Designing a Minibinder Against TsaE

The target is TsaE, a tRNA threonylcarbamoyladenosine biosynthesis protein from Alicyclobacillaceae. The site brings its first strand and the helix that follows together with its C-terminal helix and tail.

Target sequence: MSVTSHSAAETRRLGVKLGSLLEPGDVVCLSGDLGTGKTTFVQGIAAGMGITAQVTSPTFTLVAEYAGRIPLIHMDLYRLQEGTAGNGRGGAAADLAEIGLADYLEAEGAVVVEWPQVAADWLQGALLLQFYRHPLPRLDERDVRVRATGTRSRDLMVEWVKQWLF

Starting minibinder, 72 residues: MTARKRRIIELFEIGLELKDELYEAIGPENVDHALHKKFFDNGGKNVVIPNEPERRILQKMQAVKEQLEALE

No experiment stands behind what follows: every structure and every binding outcome is a prediction.

Binder I9, in helix 1, grazes target M1, M157 and V158. Would skipping I9->W mean missing a better binder? No, predicted binding is about the same, so the start remains the running best. Tryptophan settles against target M1 and M157 with no evident benefit.

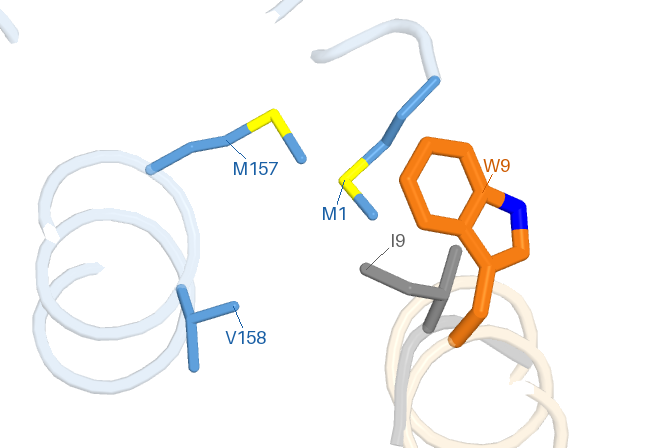
I9->W beside target M1, M157 and V158, with the old side chain gray, the new one orange and target residues blue. Here and below, any dashes link polar atoms that lie close in one sampled model; a bond that most other predictions lack is treated as absent in the text.

Binder L16 rests on target M1, V3 and L165, while L35 brushes target L165 and L68 meets target F166. Do L16->R, L35->M and L68->V together affect binding? They seem to: predicted binding weakens sharply, and no reliable pose emerges. A charge in a greasy patch is a plausible cause, though no mutation is isolated.

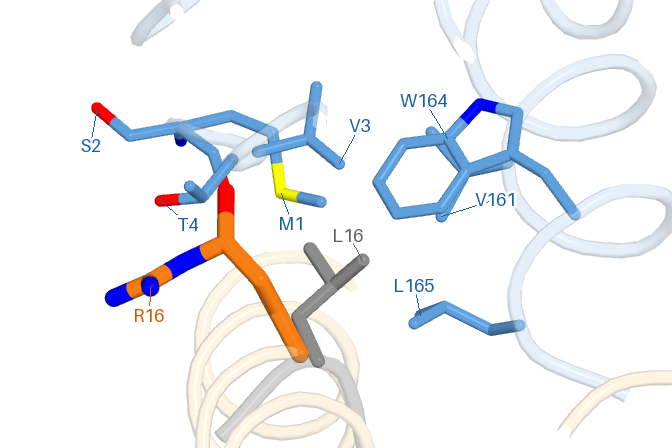
L16->R among target M1, V3, V161, W164 and L165.

Binder K19 lies against target W164 and hydrogen-bonds to its backbone, and F39 and F40 touch target F166. Are K19->A, F39->M and F40->Y bad news? Yes, very bad for predicted binding. The mutant cannot be placed with confidence, perhaps because its hold on the target's tail changes at three points at once.

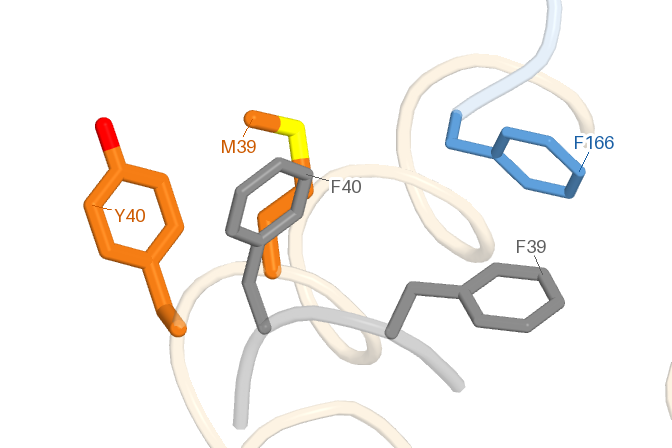
F39->M and F40->Y near target F166, with the mutant laid onto the earlier pose.

Binder Y23 touches target H6 and hydrogen-bonds to target E10, F40 meets target F166, and V48 has no steady partner. Do Y23->K, F40->P and V48->I make a stronger binder or a weaker one? Neither, by prediction, so they are not kept. Lysine retains only target H6. Proline lets go of target F166, but binder L35 takes up that contact, which may compensate.

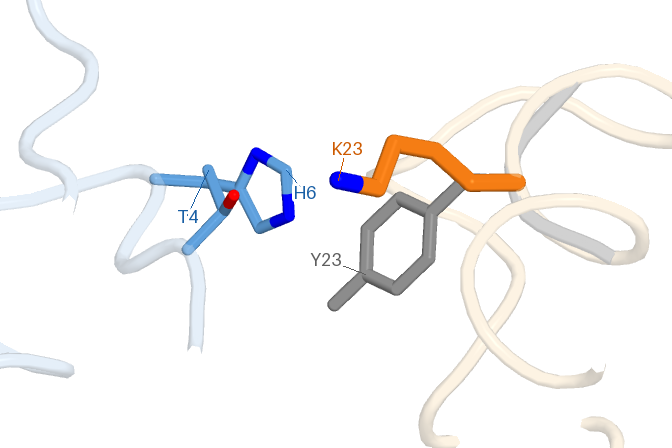
Y23->K near target T4 and H6, with the old binder laid onto the new pose.

Would K19->L alone, replacing the lysine bonded to target W164, hurt the binder's grip? Yes, the predicted grip is far weaker, with no trustworthy pose. This spot may need a long, flexible side chain, which branched leucine cannot imitate.

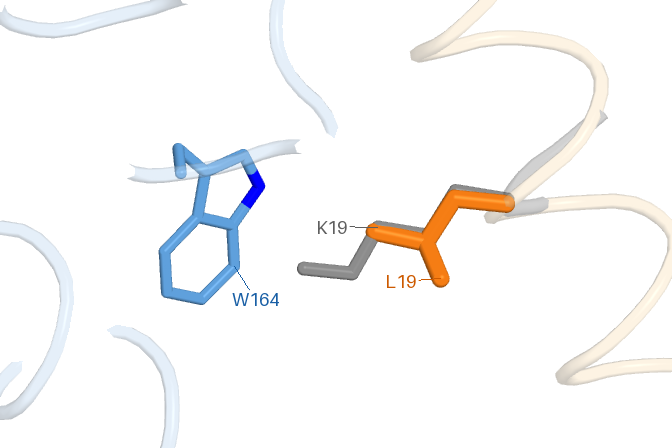
K19->L beside target W164, with the mutant laid onto the earlier pose.

Binder K65, in helix 3, leans on target F166. Does K65->R improve or worsen binding? Neither; the prediction looks neutral, and lysine stays. Arginine makes the same contact, presumably because both offer the ring a long aliphatic stem.

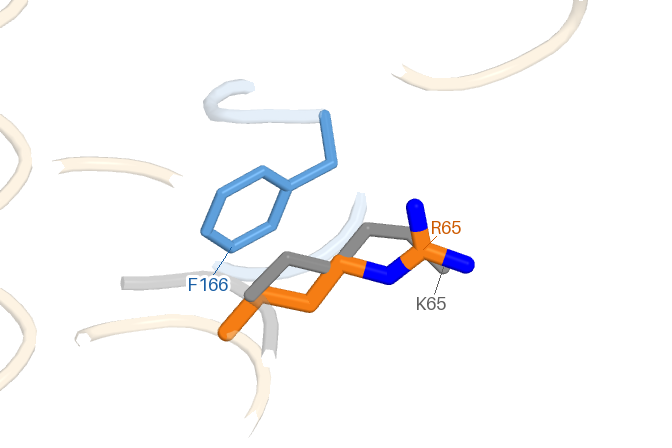
K65->R beside target F166.

Binder K5, early in helix 1, only skims target R154. Would leaving out K5->E cost us a better binder? Yes, it is predicted to bind better and becomes the running best. Glutamate lies against target R154 and forms a salt bridge, so turning like charges into opposite ones is the likely reason. Binder I8 also gains contact with target V158.

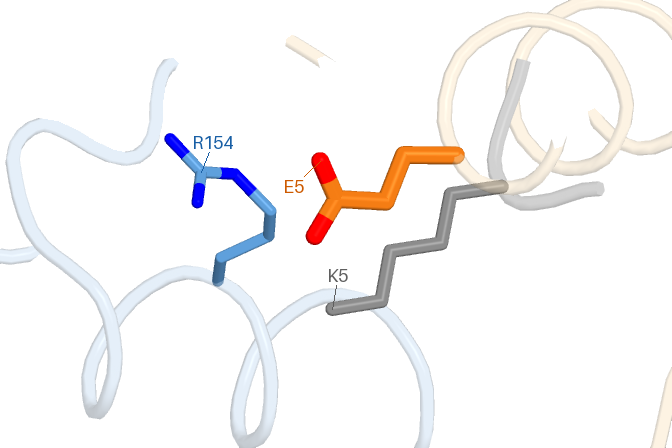
K5->E beside target R154.

Binder I8 now touches target V158, F12 covers target M1, V158, V161 and K162, and L16 meets target M1, V3 and L165. Do I8->F, F12->I and L16->Y change binding? Apparently so: predicted binding weakens. F8 adds target K162, and Y16 hydrogen-bonds to the backbone of target V161 and L165. However, I12 loses target V158, and binder E5 and K19 lose packing. The reshaped face may gain contacts at its neighbours' expense.

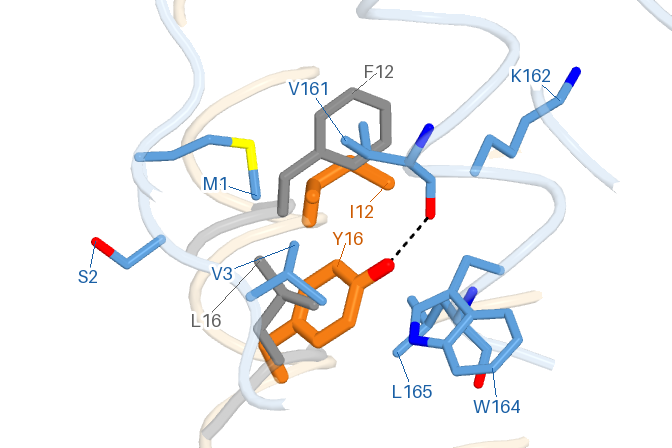
L16->Y and F12->I among target M1, V3, V161, K162, W164 and L165.

Binder E13 touches target M1, E24 forms a salt bridge with target R138, and L68 rests on target F166. Do E13->I, E24->W and L68->Q spell trouble? Yes, predicted binding is far worse. The pose changes: I13 meets target M1, M157, V158 and V161, W24 meets target R145, and Q68 has no lasting contact. The new hydrophobic surface may favor a poorer arrangement.

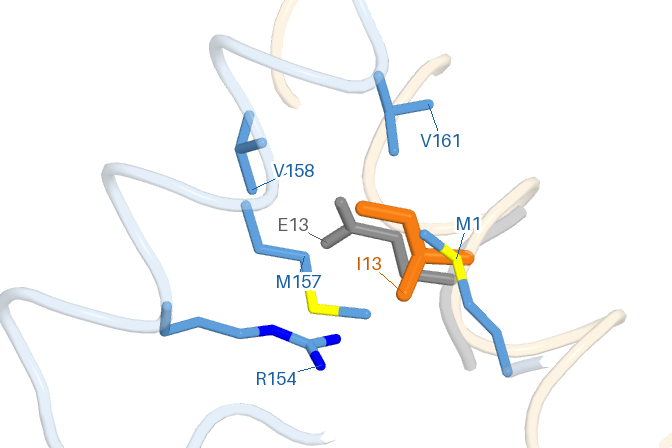
E13->I near target M1, M157, V158 and V161, with the old binder laid onto the new pose.

Binder F12 sits between target M1 and the C-terminal helix, L35 grazes target L165, and F39 touches target F166. Which describes the mutant with F12->W, L35->F and F39->I, stronger or weaker? Much weaker, by prediction, and without a dependable pose. Tryptophan may overfill its space, but the other mutations could share the blame.

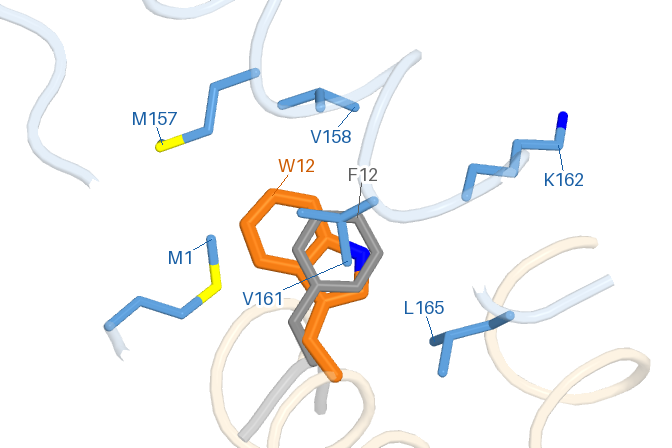
F12->W among target M1, V158, V161 and K162.

Binder E13 meets target M1, K19 holds target W164 and L165, and D32 pairs with target R13. Would E13->W, K19->V and D32->Q loosen the grip? Yes, the computed loss is large, and no convincing pose remains. Short, branched valine fits the earlier trouble at position 19, although removing a salt bridge or adding a bulky ring may also matter.

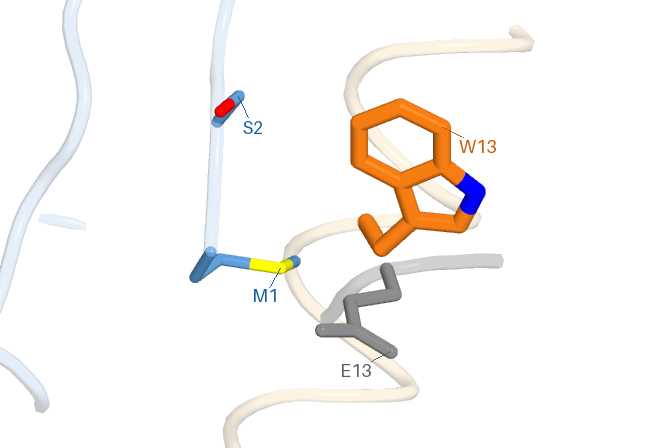
E13->W beside target M1 and S2.

In the running best, binder D20 lightly touches target T4 and H6. Does D20->P help or harm binding? It greatly harms predicted binding. Proline contacts target H6, but binder E5 and I8 lose their packing on target R154 and V158. Lacking a backbone NH, proline probably distorts helix 1.

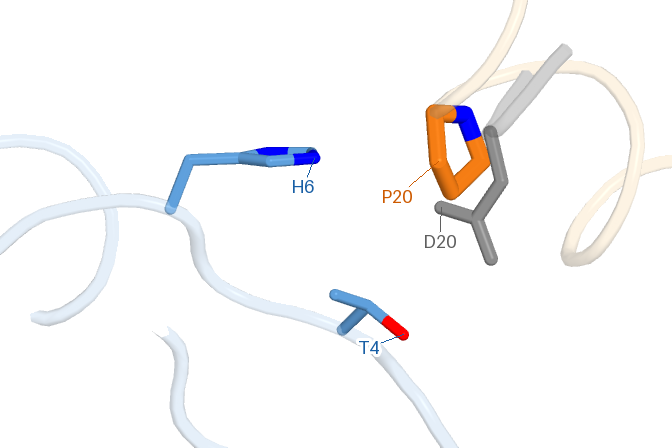
D20->P beside target T4 and H6.

Binder F12 covers target M1, V158, V161 and K162, Y23 engages target H6 and E10, and P53 has no steady partner. Would passing over F12->L, Y23->R and P53->A mean missing a better binder? Yes, predicted binding improves, and all three carry forward. Leucine keeps the same four partners, arginine hydrogen-bonds to target H6, and alanine stays off the interface. Binder M1, I9 and L16 gain contacts with target R154, M157 and V161, respectively. Helix 1 may seat better, though no single mutation can claim the credit.

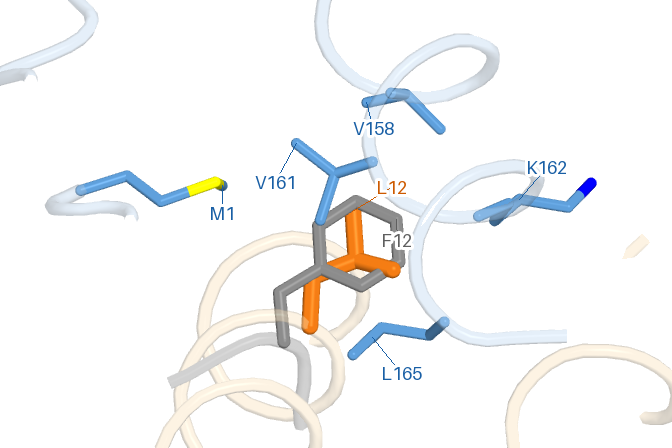
F12->L among target M1, V158, V161 and K162.

Binder R23 now bonds to target H6, Q59 makes no regular contact, and L68 touches target F166. Do R23->Y, Q59->M and L68->I affect predicted binding? They don't appear to, so the running best stands. Tyrosine regains the hydrogen bond to target E10, isoleucine shifts to target K162, and methionine finds no partner. These look like even trades.

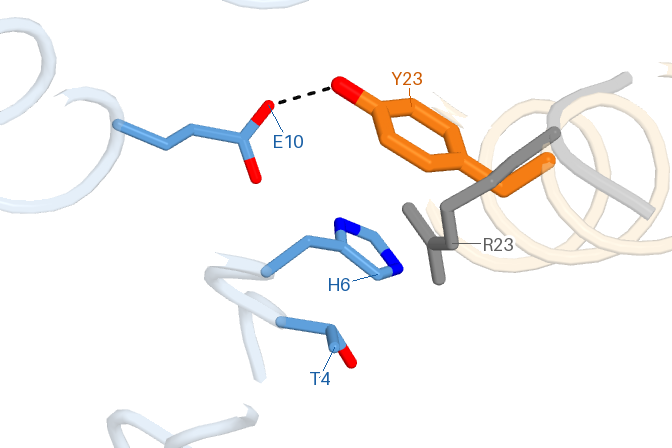
R23->Y near target T4, H6 and E10.

Binder E13 rests on target M1, L16 on target M1, V3, V161 and L165, and L68 on target F166. Are E13->V, L16->W and L68->D bad news? Yes, predicted binding falls steeply, and the pose is uncertain. Crowding at position 16 and a carboxylate beside the target's ring are both reasonable suspects.

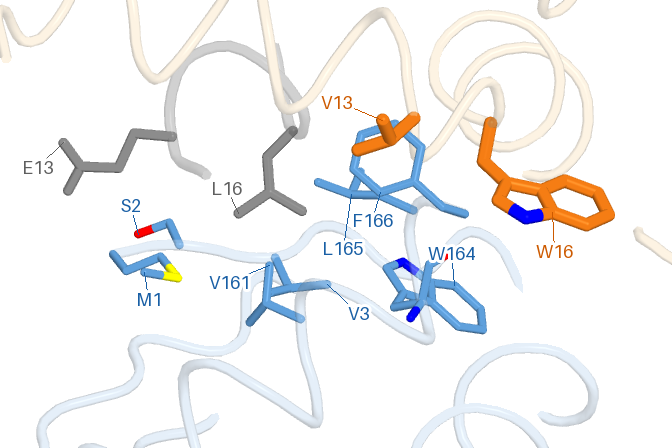
L16->W and E13->V near target M1, V3, V161 and L165, with the mutant laid onto the earlier pose.

Binder K19 lies on target W164 and L165 with its backbone-directed hydrogen bond, R23 bonds to target H6, and Q59 has no partner. Do K19->M, R23->Y and Q59->M give a stronger binder or a weaker one? A stronger one, by prediction, and it becomes the running best. M19 keeps the packing without the hydrogen bond, Y23 bonds to target E10, and M59 stays out of contact. Binder H33 replaces D32 at target R13. Methionine is long and unbranched like lysine, suggesting that shape matters more than charge here. The other two mutations were neutral alongside L68->I, which points toward K19->M without isolating it.

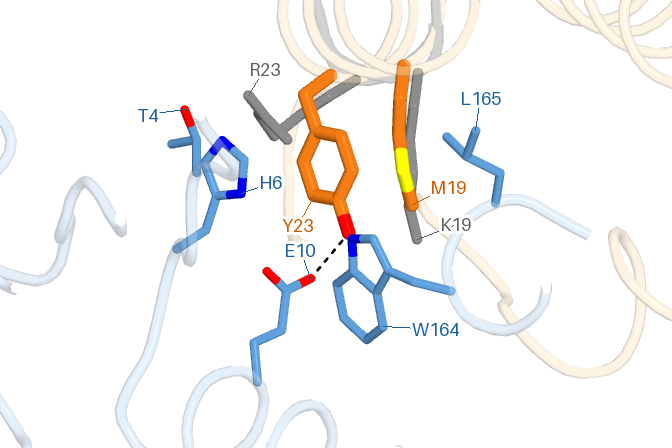
R23->Y and K19->M near target H6, E10, W164 and L165.

This last mutant is the best overall, predicted to bind far better than the start. It carries K5->E, F12->L, K19->M, P53->A and Q59->M, with tyrosine back at position 23.

Final sequence: MTARERRIIELLEIGLELMDELYEAIGPENVDHALHKKFFDNGGKNVVIPNEAERRILMKMQAVKEQLEALE

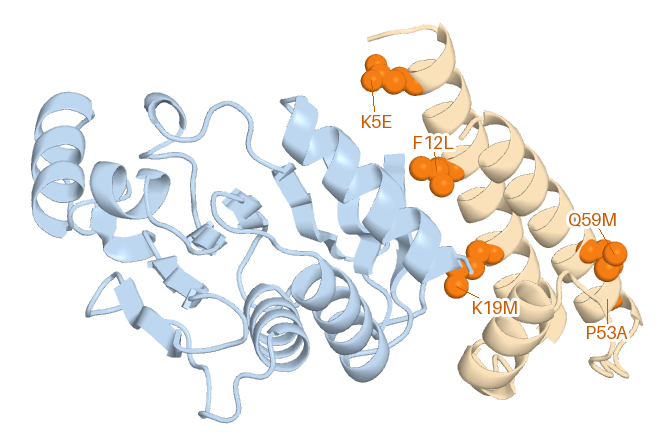
The final complex, with the target pale blue, the binder pale orange and side chains that differ from the start as orange spheres.

So what does this target want? The predictions favor a hydrophobic face on binder helix 1, with leucines at 12 and 16 filling the space between the target's first strand and last helix. They favor a long, unbranched side chain at 19 against target W164 and L165. At the edges, they favor glutamate at 5 opposite target R154, and tyrosine or arginine at 23 near target H6 and E10. Binder F40, K65 and L68 surround target F166, though each tolerates some substitution.

The predictions argue against proline at binder position 20 and short or branched residues at 19. Less certainly, since those mutations come in groups, they also argue against tryptophan at 12, hydrophobic replacements at 13, charge or large rings at 16, and polar residues at 68.